# Nanobody substitutions against a Bacillaceae DUF1878 domain-containing protein

Target sequence: MKSEQLNKIIEKVVEGIYKDYPEILERFGERGKQKCFEDNEHHFRHLETALNMNNNQFFIDYALWLNNVLTSRGMKTEHLIDNFKRIDQVLLAETDFCNKESYQSMLSEAIEELYNIELI

Starting nanobody, numbered sequentially along the chain: QVQLQESGGGLVQAGGSLRVSCAASGRDYHILIMAWFRQAPGKEREFLAAMRGSGRTEYGDSVRGRFTISRDYAKNSVDLQLDGLRPEDTAVYYCAAAEVPIRASALDRYDYWGQGTQVTVSS

Computed backbone of the complex, before any changes:
Amino acid sequence: MKSEQLNKIIEKVVEGIYKDYPEILERFGERGKQKCFEDNEHHFRHLETALNMNNNQFFIDYALWLNNVLTSRGMKTEHLIDNFKRIDQVLLAETDFCNKESYQSMLSEAIEELYNIELI
Amino acid sequence: QVQLQESGGGLVQAGGSLRVSCAASGRDYHILIMAWFRQAPGKEREFLAAMRGSGRTEYGDSVRGRFTISRDYAKNSVDLQLDGLRPEDTAVYYCAAAEVPIRASALDRYDYWGQGTQVTVSS
């Protein structure tokens, strides 16, 4: 995956989150926006690692762990679900992104598992 | 908002095959499940098959082994291959979708429906 393409994708994701949830900027400030970018870098690194290992569970475990961390800091699981949905939407628009279908499959599985936590 | 468009229906002889396709369009949506249902005149809609975003599939009992659901990434569609068609398979075939996890057969839980495509199987 090319670093420049990845950065542009992550910028679109973060921009979309803050456009739709401006209260997150008020609650967590500009430092929160930078952390959102860094978290998305981590999401893509874990997706790539899971793909290279041929082990989708690696990404699922990461998502569940991250949800525990984020909710302990006052965020809701639905914010993480929204983040993953936005990654999927941005990837759908990318014509030349390698392994897009595998990334989207892992994202969809993680989102489903996160919804299951909400029900429990 | 999501719009679903079915295609591929038509008239076919008994024992024949058809492929029906469902394309989703719109903005700001994320579909977690797409499913195929059918409705014959005077009957309730019947669950046929579902494809989850993960790639996992589920089938209704009446069509297991004859119908195959798949995703066509080139066409960005979810397709249902109808094999071994019989006159009792004559129905309008509907595509449905949801953005949250639901049971595949839960007819009342799907938020988006296509307009349907007619499949007619002659003797």

All structures and effects described here come from computational predictions, not from measurements.

Design 1. D28N in CDR1 and S54H in CDR2 alter the starting nanobody, which is the first incumbent and has no reliable pose from which to read contacts. The calculation disfavors the pair. The variant cannot be placed reliably either, so the cause is unknown.

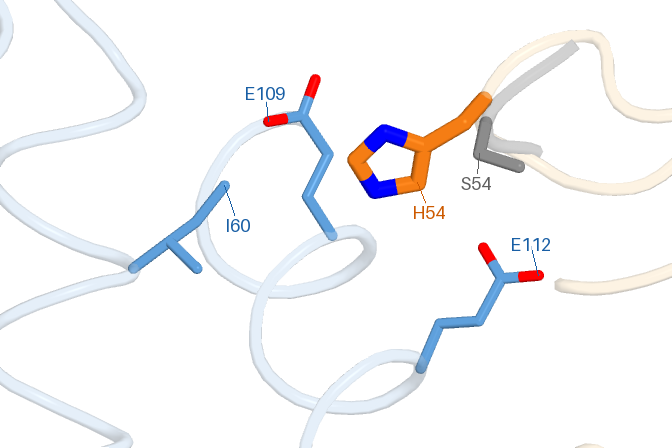
S54H near target Ile60, Glu109 and Glu112, with the old binder overlaid on the new pose, the old side chain gray, the new one orange and target residues blue. Only one of the repeated predictions is pictured each time, with dashes for its possible hydrogen bonds; the text goes by what most predictions agree on, which may be fewer bonds.

Design 2. Y29R and H30R replace adjacent CDR1 aromatics, neither with an established partner, by positively charged side chains. This is expected to reduce affinity, and the binding mode stays unresolved.

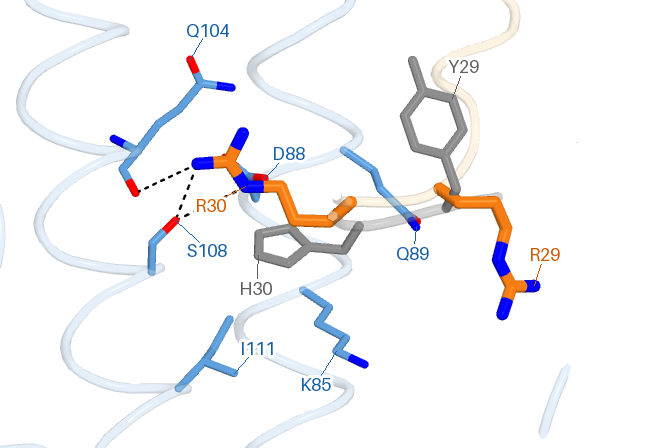
Y29R and H30R with target Lys85, Asp88, Gln89 and Ile111.

Design 3. E99T removes a charge from CDR3 and I102G removes a hydrophobic side chain, at positions whose contacts are unknown. The design is disfavored by the calculation, and no credible pose emerges to explain why.

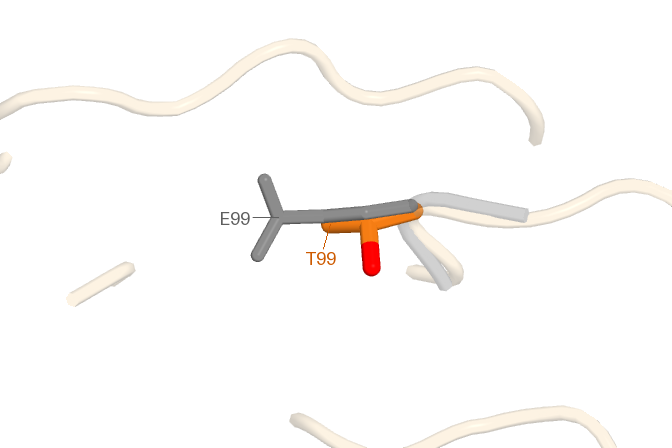
E99T, with no target residue near enough to draw.

Design 4. Y29W and L32Y enlarge two CDR1 residues that have no assigned contacts. Predicted affinity falls, and the added aromatic bulk leaves the placement uncertain.

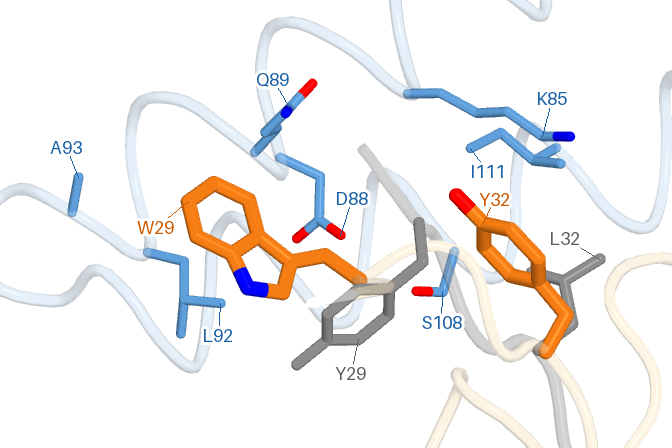
Y29W and L32Y with target Lys85, Asp88, Gln89, Leu92 and Ile111.

Design 5. D28T and H30Y trade an acid for a small polar residue and histidine for a larger ring in the still unplaced CDR1. The calculation disfavors them, again without a dependable pose. The starting nanobody remains the incumbent.

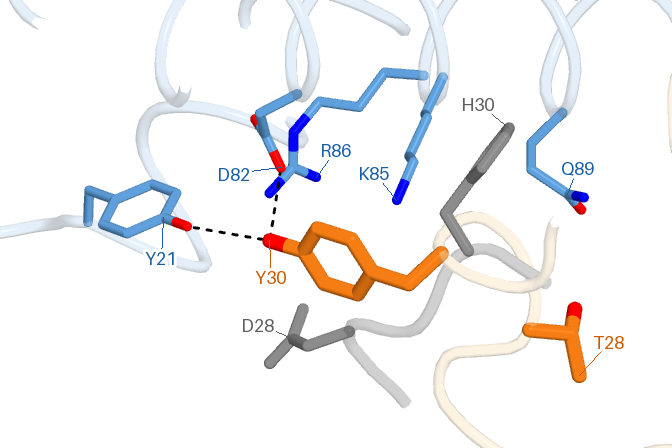
D28T and H30Y near target Asp82, Lys85, Arg86 and Gln89, with the old binder overlaid on the new pose.

Design 6. H30Y in CDR1 is paired with E99T in CDR3, neither old residue having a known partner. The combination is expected to enhance affinity greatly and becomes the incumbent. A well-defined pose appears, with binder Tyr30 resting against target Lys85, Asp88 and Ile111 and hydrogen bonding to Asp88, while binder Thr99 only grazes target Tyr115. Tyrosine plausibly suits this spot because its ring covers nonpolar atoms while its hydroxyl can serve an acid. Each substitution was disfavored with another partner, however, so neither earns sole credit.

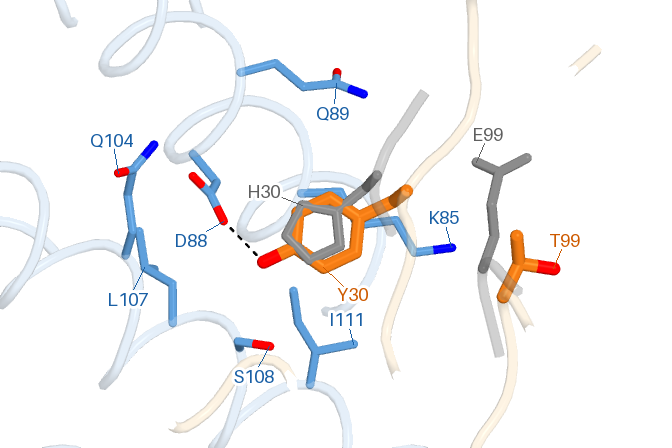
H30Y and E99T with target Lys85, Asp88, Gln89 and Ile111.

Design 7. Y29L replaces a CDR1 tyrosine that brushes target Gln89, and G55N replaces a CDR2 glycine with no persistent contact. The calculation disfavors the result. Binder Leu29 has no stable partner, and Asn55 only skims target Ser105. Binder Tyr30 gains packing against target Ser108 but loses its hydrogen bond to Asp88, suggesting that nearby changes can disturb a useful interaction.

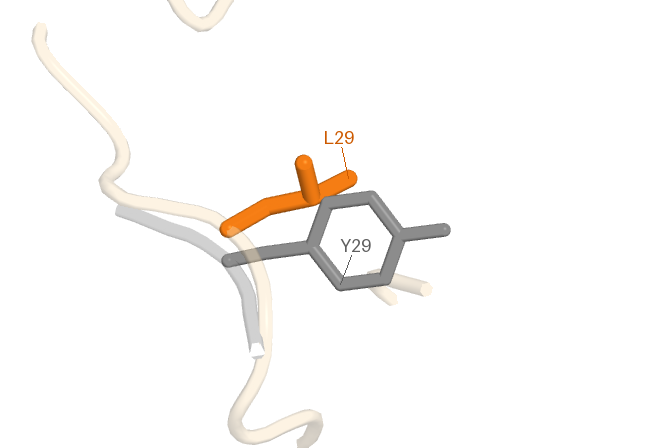
Y29L, with no target residue near enough to draw.

Design 8. L32H changes a CDR1 leucine lying against target Ile111, Glu112 and Tyr115, and G53S changes a CDR2 glycine in light contact with target Gln104, Ser105, Ser108 and Glu112. Affinity is expected to drop. Binder His32 packs against target Ser108 and Glu112 and hydrogen bonds to the latter, while binder Ser53 and the Ser54 backbone bond to target Ser108. Salt bridges also form from binder Asp28 to target Arg86 and from binder Arg52 to target Glu112. These polar gains apparently fail to offset the loss of leucine's hydrophobic packing and of the bond from binder Tyr30 to target Asp88.

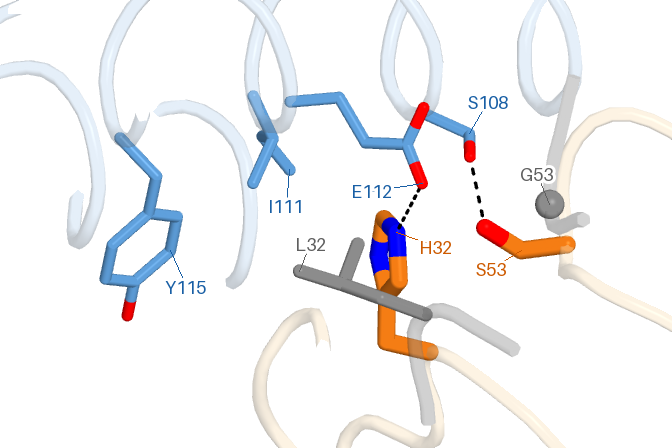
L32H and G53S with target Ser108, Ile111, Glu112 and Tyr115.

Design 9. R56Y replaces a CDR2 arginine that forms salt bridges with target Glu109 and Glu112. This single substitution is expected to reduce affinity sharply. Binder Tyr56 finds no lasting contact, and binder Val100 in CDR3 loses its packing against target Tyr115. The cost may combine lost charge pairing with a rigid ring that fits poorly and unsettles the wider interface.

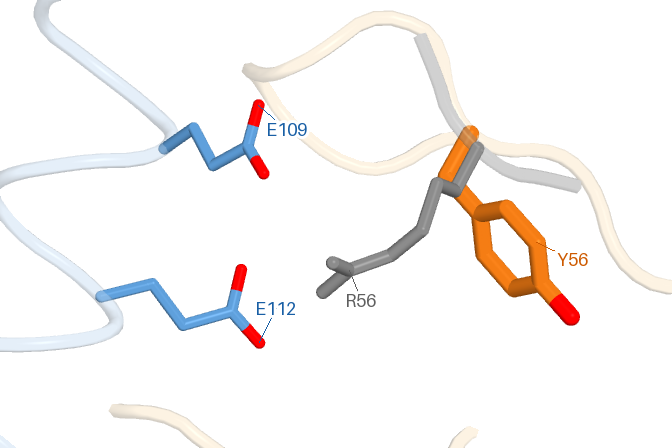
R56Y with target Glu109 and Glu112.

Design 10. L32Y enlarges the leucine covering target Ile111, Glu112 and Tyr115, while P101S replaces a CDR3 proline resting on target Glu112 and Tyr115. The pair is strongly disfavored by the calculation, and the pose becomes unreliable. Crowding by tyrosine or the loss of proline's rigidity and nonpolar surface could be responsible.

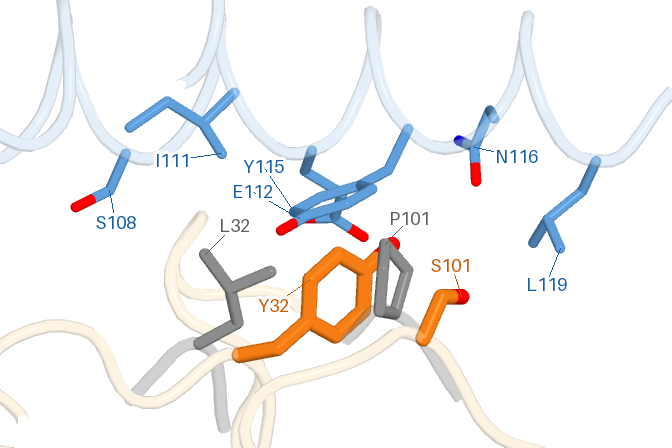
L32Y and P101S with target Ile111, Glu112, Tyr115 and Asn116.

Design 11. L32T shortens the same leucine, and V100I lengthens a CDR3 valine that sits against target Tyr115. Predicted affinity falls steeply, and the nanobody can no longer be placed with confidence. Threonine may be too small and polar for the patch, though a poor isoleucine fit cannot be excluded.

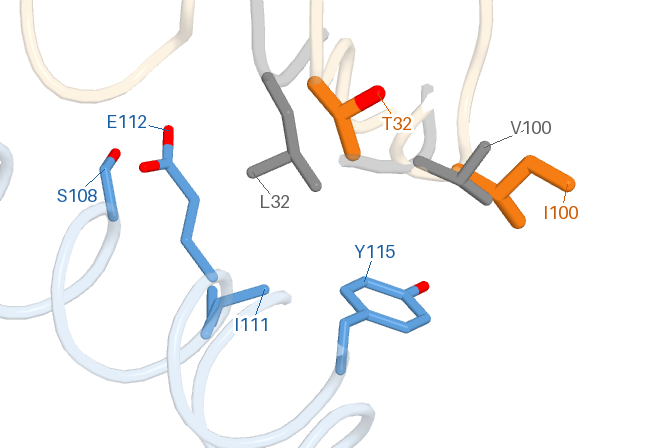
L32T and V100I with target Ser108, Ile111, Glu112 and Tyr115.

Design 12. G53R puts a long, charged side chain on the CDR2 glycine that grazes target Gln104, Ser105, Ser108 and Glu112. The calculation strongly favors it, making this the incumbent. Binder Arg53 forms a salt bridge with target Asp88 and packs against Ser108. Binder Tyr30 adds packing with target Gln89, and the binder Ser54 backbone hydrogen bonds to target Ser108. The gain belongs to this substitution alone, probably because arginine spans unfilled space to reach an acid that neither glycine nor serine can.

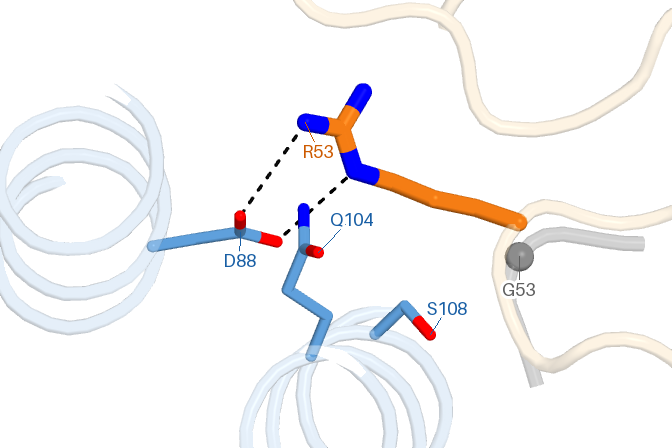
G53R with target Asp88, Gln104 and Ser108.

Design 13. R53E reverses the charge paired with target Asp88. Next to it, S54F replaces a serine that packs against target Glu109 and bonds through its backbone to target Ser105 and Ser108. A large reduction in affinity is expected, and no trustworthy pose remains. Glutamate would likely repel target Asp88 and phenylalanine could crowd the close backbone approach, but their effects cannot be separated.

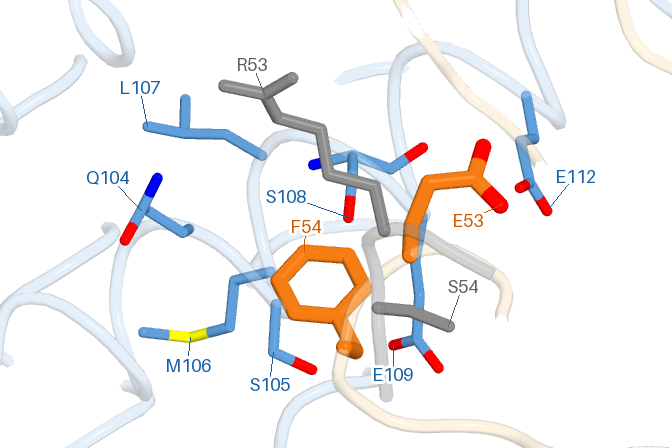
R53E and S54F with target Gln104, Ser105, Ser108 and Glu109, the variant overlaid on the earlier design's pose.

Design 14. M34R changes a CDR1 methionine with no persistent target contact, and T99E restores the original glutamate where threonine brushes target Tyr115. The pair is expected to enhance affinity and becomes the incumbent. Binder Arg34 still has no stable target partner and Glu99 only grazes target Tyr115, so the contacts do not explain the gain. Threonine at binder position 99 is evidently dispensable in this background.

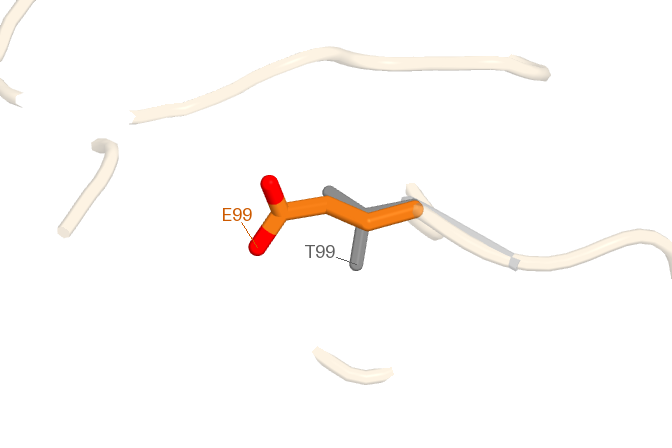
T99E, with no target residue near enough to draw.

Design 15. L32P replaces the leucine on target Ile111, Glu112 and Tyr115, and S54A removes the hydroxyl from the serine beside target Ser105, Ser108 and Glu109. The calculation heavily disfavors the design, whose pose is uncertain. Alanine can in principle keep backbone hydrogen bonds, whereas proline restricts the loop and shortens its hydrophobic reach. That makes proline the likelier cause, though it is not tested alone.

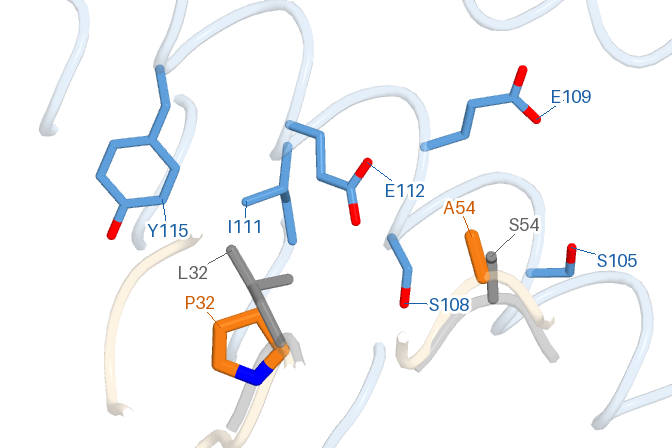
L32P and S54A with target Ser105, Ser108, Glu109, Ile111, Glu112 and Tyr115.

Design 16. L32D puts an acid in place of that leucine, and R52W replaces a CDR2 arginine that lightly touches target Glu112. This is expected to reduce affinity severely, and the model loses its defined pose. Aspartate is probably ill suited to a hydrophobic patch bordered by target Glu112, and tryptophan may add crowding.

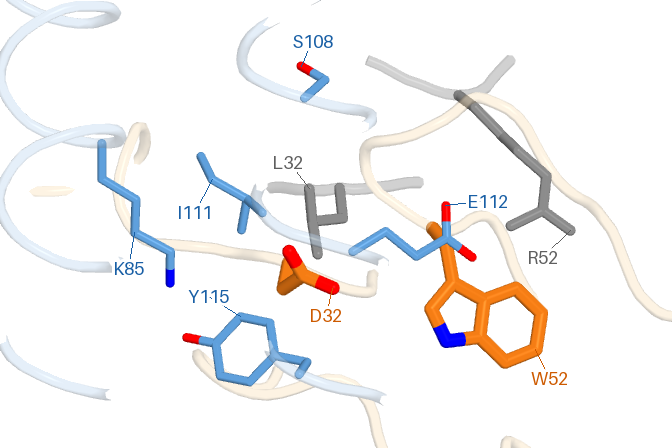
L32D and R52W with target Ser108, Ile111, Glu112 and Tyr115.

Design 17. R56S shortens the CDR2 arginine, which in this incumbent forms a salt bridge with target Glu112. Predicted affinity is essentially unchanged, and the incumbent stays. Binder Ser56 makes no lasting contact, and framework Tyr73 of the binder loses its packing against target Leu92. The salt bridge therefore seems expendable here. The heavy penalty for R56Y may reflect tyrosine's bulk, or a greater dependence on Arg56 before binder Arg53 was present.

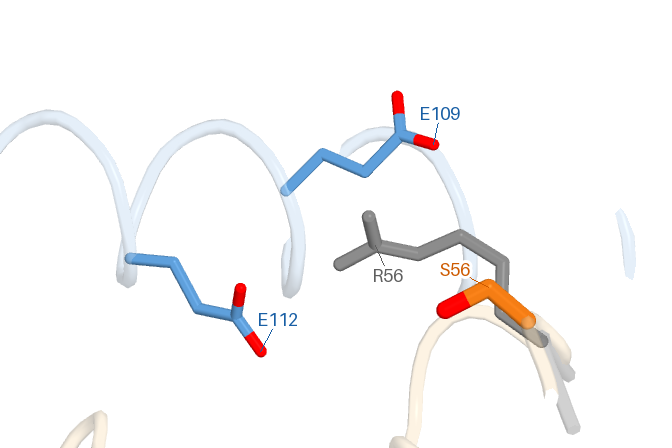
R56S with target Glu109 and Glu112.

The best overall is design 14, which carries H30Y, M34R and G53R, with position 99 back to glutamate. It has a confidently modelled interface and is expected to bind far more strongly than the starting nanobody.

Final sequence: QVQLQESGGGLVQAGGSLRVSCAASGRDYYILIRAWFRQAPGKEREFLAAMRRSGRTEYGDSVRGRFTISRDYAKNSVDLQLDGLRPEDTAVYYCAAAEVPIRASALDRYDYWGQGTQVTVSS

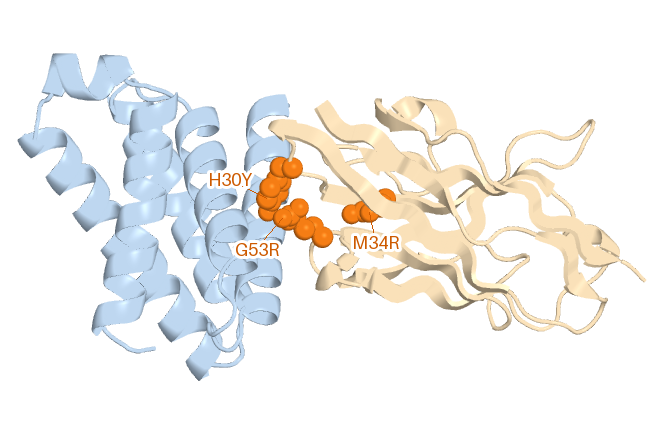
The final complex, with the target pale blue, the binder pale orange and side chains that differ from the start as orange spheres.

On this helical face of the target, the predictions favor a binder that engages Asp88 from both CDR1 and CDR2. Binder position 30 suits a tyrosine that hydrogen bonds to this acid and packs against target Lys85, Gln89 and Ile111. Position 53 suits an arginine that forms a salt bridge with it while lying along target Gln104 and Ser108, the most clearly isolated gain.

The predictions also favor compact nonpolar side chains around target Ile111, Glu112 and Tyr115, supplied by binder Leu32, Val100 and Pro101. Every replacement of Leu32 is disfavored, although always alongside another substitution. A small residue at binder position 54 appears to let the backbone bond to target Ser105 and Ser108. At the edge of the site, binder Tyr29 makes a backbone hydrogen bond to target Gln89, and binder Tyr73 packs against target Leu92 and Glu101 and bonds to Gln104. Binder position 56 accepts arginine or, in the final background, serine.

The calculations argue against an aromatic at binder position 56 and, less directly, against acids at 32 or 53, bulk at 54, and polar contacts gained at the expense of hydrophobic packing or the hydrogen bond from binder Tyr30 to target Asp88.